Biochemist: The target is a bacterial addiction module antidote protein of the HigA family: MEKLRNITPGEILLEEFLIPLEISQYRLSKDLEIPQTRVSEIIKGNRRISADTAVRLSAYFGNSAKFWLGLQDDYDIENEMSEKSNEVKRIIRIRKVKEKIKTANDEIF

The starting binder is a nanobody, numbered sequentially along its chain: QLQLVESGGGLVQAGGSMRLSCAASRNTRFSQVGWHRQAPGKQRELVAKILFRTARYADSVKGRFTISRDNTKNTVYLQMNSLKVEDTAVYYCAARDFETGEDYWGQGTQVTVSS

Here is the predicted structure of the unmutated complex.
Amino acid sequence: MEKLRNITPGEILLEEFLIPLEISQYRLSKDLEIPQTRVSEIIKGNRRISADTAVRLSAYFGNSAKFWLGLQDDYDIENEMSEKSNEVKRIIRIRKVKEKIKTANDEIF
Amino acid sequence: QLQLVESGGGLVQAGGSMRLSCAASRNTRFSQVGWHRQAPGKQRELVAKILFRTARYADSVKGRFTISRDNTKNTVYLQMNSLKVEDTAVYYCAARDFETGEDYWGQGTQVTVSS
Repeated sequence: MEKLRNITPGEILLEEFLIPLEISQYRLSKDLEIPQTRVSEIIKGNRRISADTAVRLSAYFGNSAKFWLGLQDDYDIENEMSEKSNEVKRIIRIRKVKEKIKTANDEIF
Repeated sequence: QLQLVESGGGLVQAGGSMRLSCAASRNTRFSQVGWHRQAPGKQRELVAKILFRTARYADSVKGRFTISRDNTKNTVYLQMNSLKVEDTAVYYCAARDFETGEDYWGQGTQVTVSS
């Protein structure tokens, strides 16, 4: 059984902002003053949204930079947790062995 | 404080349909909302999620379940068609607010599919 895939930041940018507003990737790159290749790589999922890009997107669309960065962080964390589940489980077991010293609350995932 | 309240669960025969609702106490425009389910003795699993109008589905429900959002009611729906006994679970609504990094969970609603 396959796990549900996360929604990429590039998908949101393309499907929920550019297409409905009829803005081309080229026009976006010009209006944001960034290379067209940065826009295309983000949309393809080959490039993370940096803080610089998030600020430019937020200024352009009127939403927050934290929205774009949070979307990227959530995508990255979910992918890592899926791909590294065995490693994460080993680290959890190490922490549980050390629970005799009463360490703070678990934060897993 | 954002609160999520699920409704619409109950008993239904296999092959039937049911619609779950997730009512939010505040605007969730910039939030991802997901439906999770947990059958007895099993791990909780995400079955559908939506951000704006972009939706994703687990393979086990694709083609049978549809997630949607009502812009005017702060409510997200899960339309469940062609229900199977394997769909029996407690269904939870969850929201992630990307601007604050906060996660919110409802209390769940039972869905029971009888053969």

Structural biologist: All the structures and binding outcomes we discuss are computed predictions, and none is a measurement.

Biochemist: What does F52I+F98E do to the binder?

Structural biologist: Predicted binding is far weaker. Originally, F52 in CDR2 rests against target I12, E16, F17 and F67, and F98 in CDR3 against target F67, G70, L71 and D74. The variant cannot be placed reliably. Removing both rings from largely hydrophobic surfaces is a likely cause, though neither swap can be singled out.

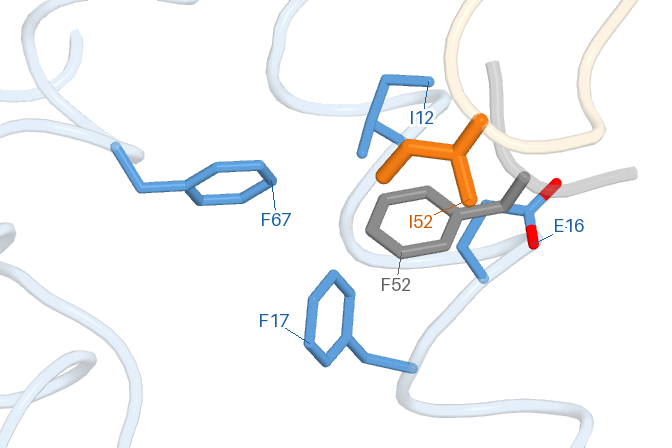
Binder swap F52I, with the old side chain gray, the new one orange, and target I12, E16, F17 and F67 blue. Each close-up shows one of several predicted models, with close polar atoms joined by dashes; some don't hold up in repeat predictions, and the text doesn't count them.

Biochemist: And D103S, on the starting sequence?

Structural biologist: The modelled interface improves, and this becomes the working design. Neither side chain at this CDR3 position touches the target consistently. Elsewhere, binder D59 and S60 gain backbone hydrogen bonds to target E2, while binder E45 brings a like charge near it. The contacts offer no direct explanation.

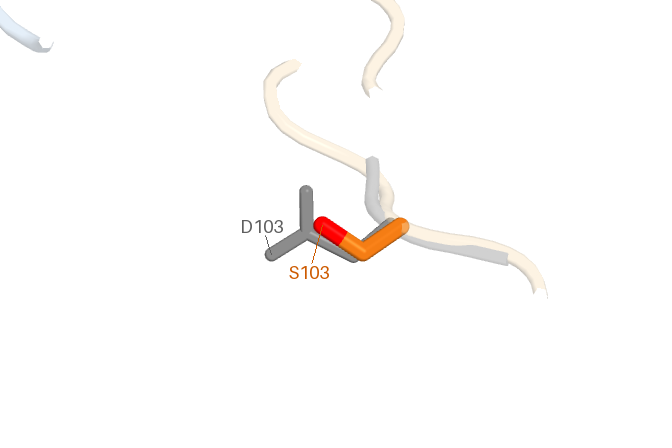
Binder swap D103S, with no target residue near enough to draw.

Biochemist: How does K49M+R96K fare?

Structural biologist: It is a large predicted loss, with no dependable binding arrangement. Binder K49 in CDR2 had touched target L4 and I7 and hydrogen-bonded to N6, while binder R96 in CDR3 formed a salt bridge with target D74. Methionine lacks lysine's charged tip, and lysine has less reach than arginine, so either could contribute.

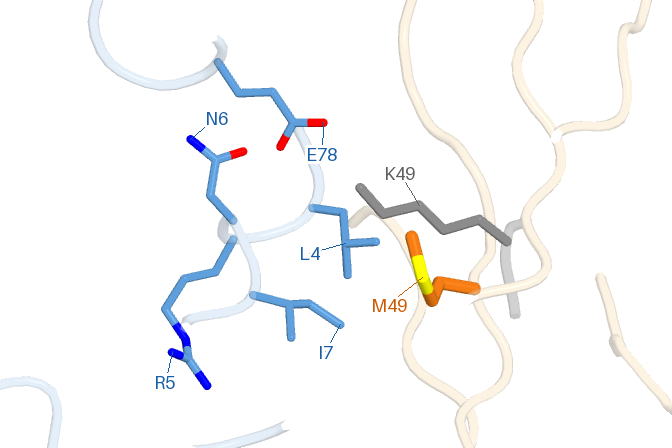
Binder swap K49M beside target L4, R5, N6, I7 and E78.

Biochemist: What about F30I+R56G+Y57N+E99L?

Structural biologist: The modelled interface deteriorates sharply, and the binder shifts. Its CDR1 position 30 lets go of target N63 and F67. Glycine at CDR2 position 56 loses arginine's salt bridge to target E11 and its packing against R5 and I7, while position 57 still grazes target L4. Binder L99 bonds to target S64 through the backbone but leaves F67. The blame cannot be divided among these swaps.

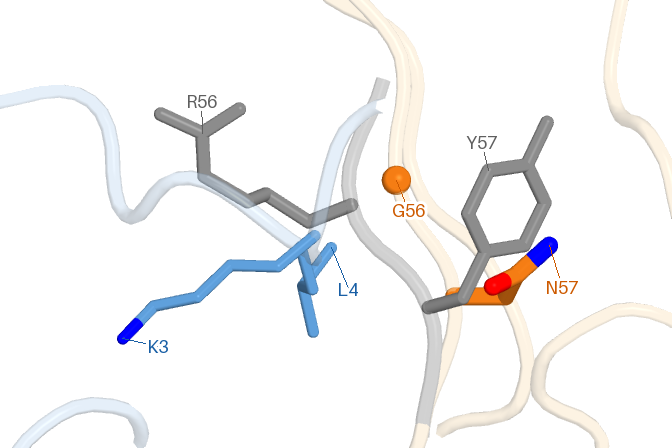
Binder swaps R56G+Y57N near target K3 and L4, with the old binder laid onto the new pose.

Biochemist: And F30N+Y57S+F98Y+E99Y?

Structural biologist: Predicted binding is much weaker. Binder positions 30 and 98 both lose their packing against target F67, and binder Y99 only brushes target K66 and F67, without the hydrogen bond to S64. Position 57 remains marginal. A looser hold around target F67 may explain the result, but no swap is isolated.

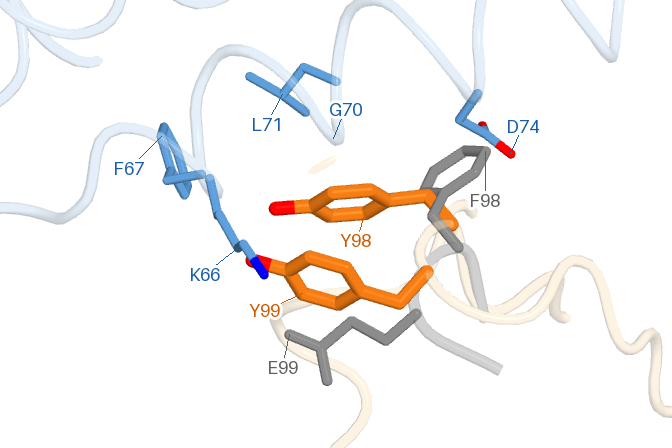
Binder swaps F98Y+E99Y near target K66, F67, G70, L71 and D74, with the old binder laid onto the new pose.

Biochemist: What happens with F98N alone?

Structural biologist: A large predicted loss follows. Phenylalanine lies snugly against target F67, G70, L71 and D74, whereas the smaller, polar asparagine merely skims them. Glycine leaves room on a helix surface, and the space over target G70 probably suits a broad hydrophobic ring.

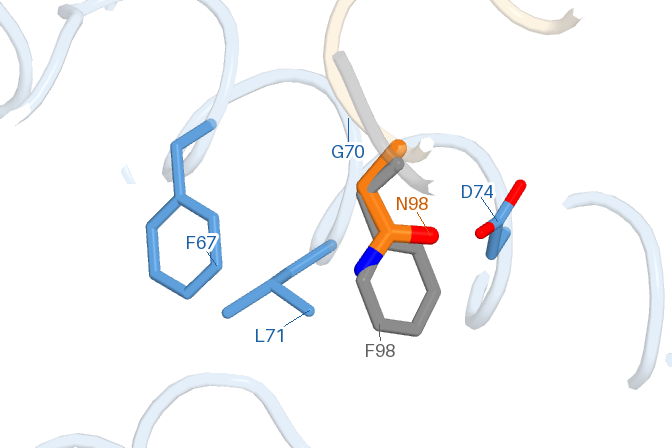
Binder swap F98N against target F67, G70, L71 and D74.

Biochemist: What does R96E do?

Structural biologist: It makes predicted binding far weaker. The salt bridge to target D74 gives way to two neighbouring negative charges, so repulsion is a plausible cause. The working design still carries only D103S.

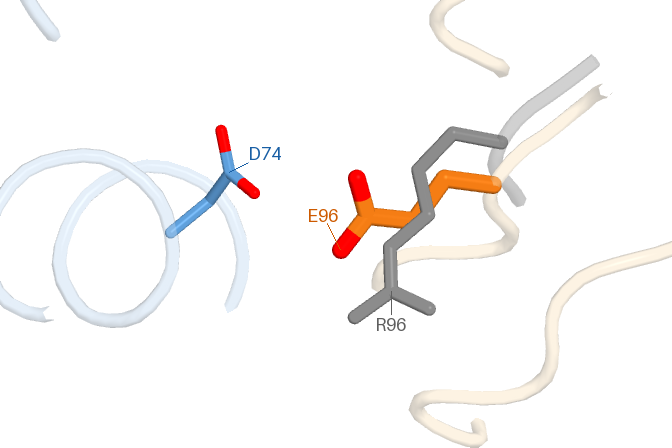
Binder swap R96E opposite target D74.

Biochemist: How about T54I?

Structural biologist: Predicted binding is about the same, and the swap is not kept. Binder T54 in CDR2 touches target I7 and hydrogen-bonds to E16 through both backbone and side chain. Isoleucine loses those bonds but lies against target I7, E11 and E15, perhaps an even trade.

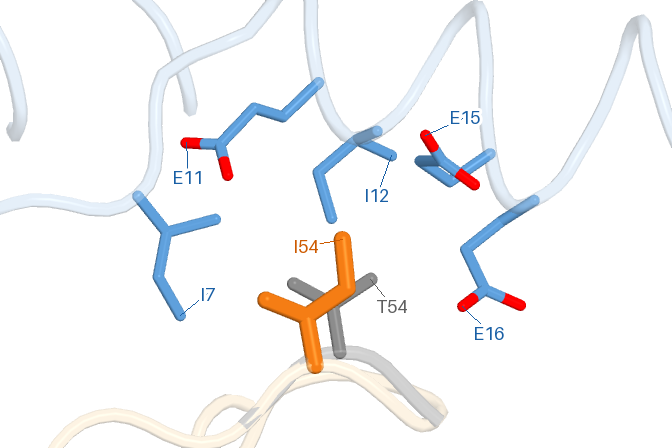
Binder swap T54I among target I7, E11, I12, E15 and E16.

Biochemist: What comes of F30E+E99T?

Structural biologist: A predicted gain, so both join the working design. Binder E30 keeps contact with target F67, unlike the earlier isoleucine and asparagine, and its carboxylate can accept the new hydrogen bond from target N63. Binder T99 gives up the bond to target S64 and settles against K66. The bond to N63 may help, but the result belongs to the pair.

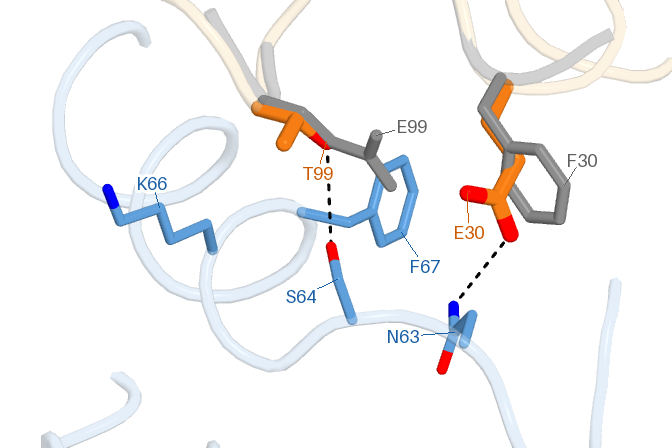
Binder swaps F30E+E99T beside target N63, S64, K66 and F67.

Biochemist: And T28I+Q32L+R53G+A58I?

Structural biologist: Predicted binding is stronger, and all four are carried forward. In CDR1, binder Q32 hardly reached target I7, whereas L32 packs against target F109. In CDR2, I58 turns alanine's glancing contact with target L4 into firm packing. Binder G53 loses a salt bridge to target E16 but keeps the backbone hydrogen bond, and position 28 makes no lasting contact either way. Better hydrophobic coverage of the target's loops is a reasonable inference, though no swap is tested separately.

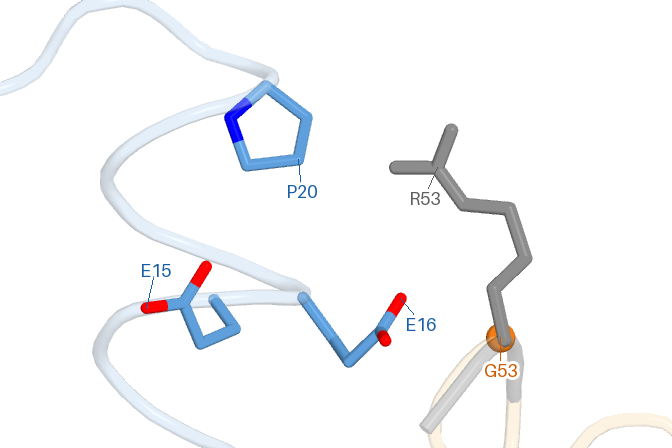
Binder swap R53G near target E15, E16 and P20.

Biochemist: Where does T54Q+R96L leave things?

Structural biologist: The modelled interface holds about level, so the working design stays. Binder Q54 keeps contact with target I7 and I12 and a side-chain hydrogen bond to E16. Binder L96 touches target D74 but loses the salt bridge and the contact with F109, while binder K49 gains a salt bridge to target E78. The bridge at 96 thus looks dispensable here, which suggests that R96E suffers mainly from repulsion.

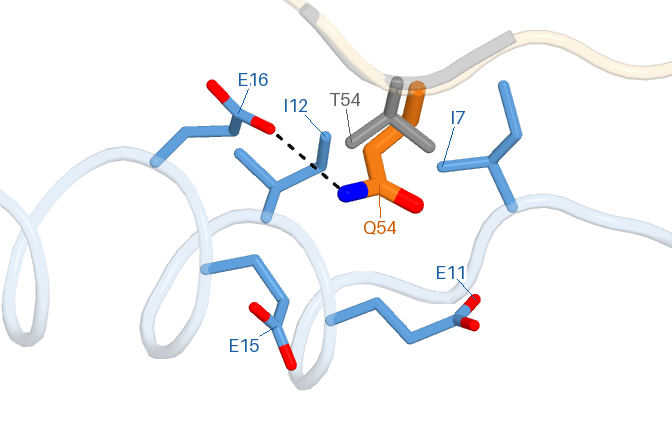
Binder swap T54Q among target I7, E11, I12, E15 and E16.

Biochemist: What is the effect of F52N?

Structural biologist: The modelled interface deteriorates badly. The ring had spanned target I12, E16, F17 and F67, but asparagine reaches only E16. Its hydrogen bond there apparently cannot make up for uncovering the hydrophobic patch.

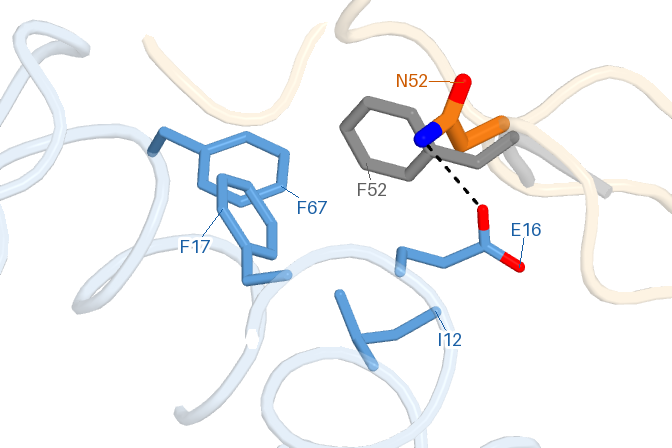
Binder swap F52N against target I12, E16, F17 and F67.

Biochemist: And T54S?

Structural biologist: There is no clear predicted gain or loss, and threonine stays. Serine preserves the hydrogen bonding to target E16 and the contact with I7, losing I12. Threonine's extra methyl seems to add little.

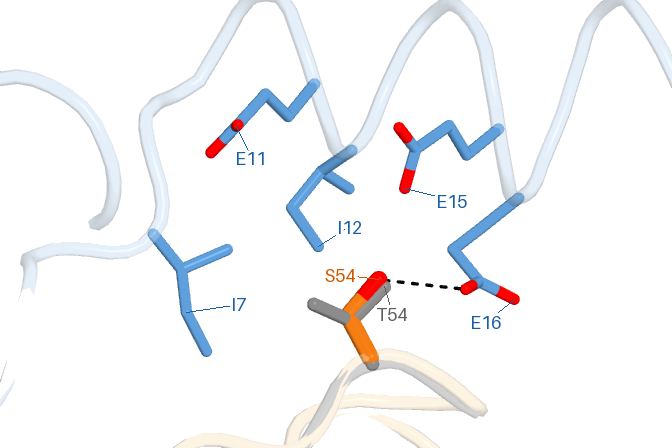
Binder swap T54S among target I7, E11, I12, E15 and E16.

Biochemist: How does Y57R turn out?

Structural biologist: Predicted binding is essentially unchanged, so it is not adopted. Tyrosine and arginine alike only graze target L4, which probably explains the tolerance at this CDR2 position.

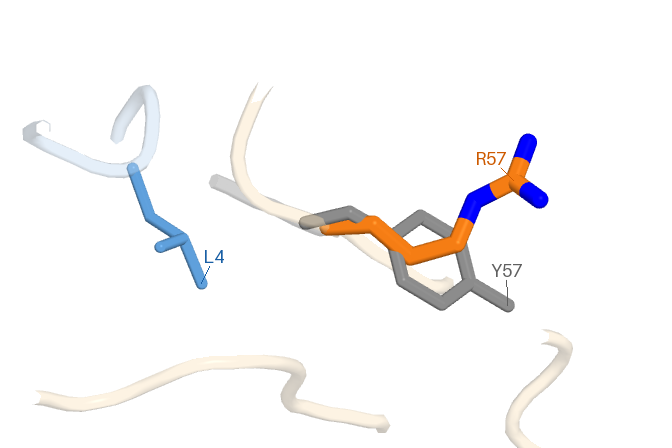
Binder swap Y57R near target L4.

Biochemist: What about F98Q?

Structural biologist: Predicted binding is weaker. Glutamine still lies against target F67 and L71 and adds a hydrogen bond to D74, but no longer covers G70. It preserves more packing than asparagine, yet an amide again seems a poor substitute for the ring.

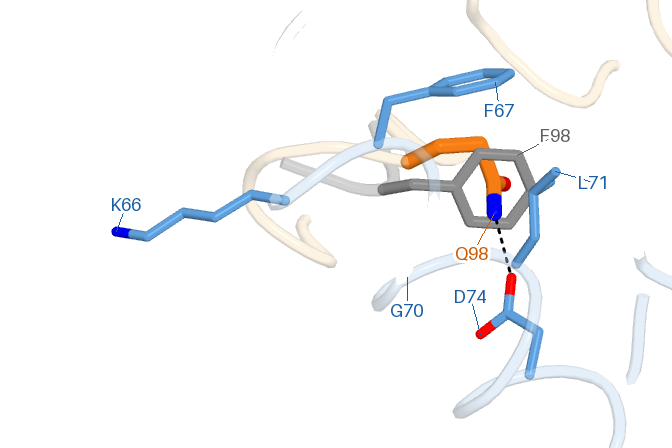
Binder swap F98Q beside target K66, F67, G70, L71 and D74.

Biochemist: And G34R+S103F?

Structural biologist: That variant brings a predicted loss. In CDR1, binder G34 scarcely met target F109, while R34 forms salt bridges with target D74 and E78. However, binder S103 hydrogen-bonds to target E107 in the working design, and F103 has no stable contact. Binder E30 and T99 also lose packing against target N63 and F67, respectively. The new bridges apparently do not offset the disruption, though either swap could be responsible.

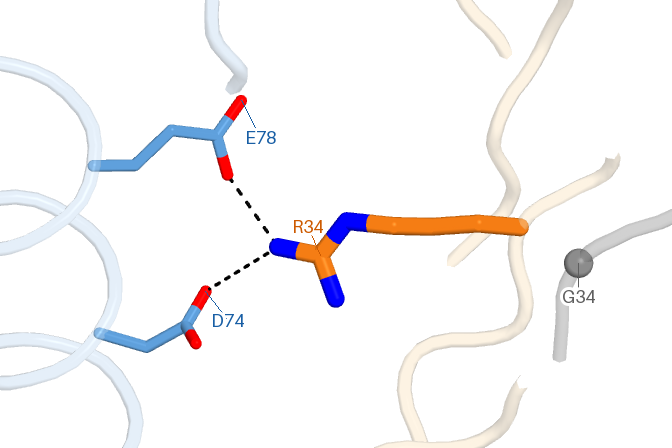
Binder swap G34R opposite target D74 and E78.

Biochemist: Which design is best overall?

Structural biologist: The one carrying T28I+F30E+Q32L+R53G+A58I+E99T+D103S, whose predicted binding is far stronger than that of the starting nanobody: QLQLVESGGGLVQAGGSMRLSCAASRNIRESLVGWHRQAPGKQRELVAKILFGTARYIDSVKGRFTISRDNTKNTVYLQMNSLKVEDTAVYYCAARDFTTGESYWGQGTQVTVSS

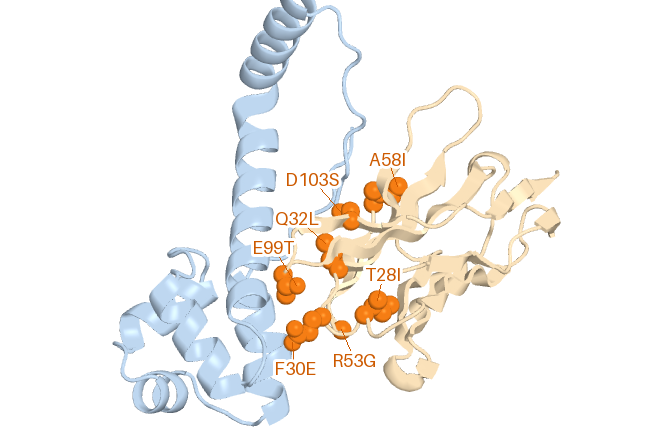
The whole final complex, with the target pale blue, the binder pale orange and the side chains that differ from the start as orange spheres.

Biochemist: So what does this target want from a binder?

Structural biologist: The predictions most clearly favor phenylalanine at binder positions 52 and 98, the first covering target I12, F17 and F67, the second covering F67, G70 and L71. Around them, they favor hydrophobic side chains at 32 and 58 for target F109 and L4, glutamate at 30 for target N63, and threonine at 99 beside target K66, although that evidence comes from combined swaps. Serine is preferred to aspartate at 103, which ends up next to target E107.

Binder K49 and R56 lie along target L4 and I7, with R56 also bridging to target E11. Both seem worth keeping, though neither is changed alone. Binder positions 54 and 57 look tolerant, and 96 accepts arginine or, alongside T54Q, leucine.

The predictions argue against a negative charge at 96, facing target D74, and against replacing either key ring with a polar side chain. An added hydrogen bond or salt bridge is no assurance of a predicted gain when existing packing is lost along the way.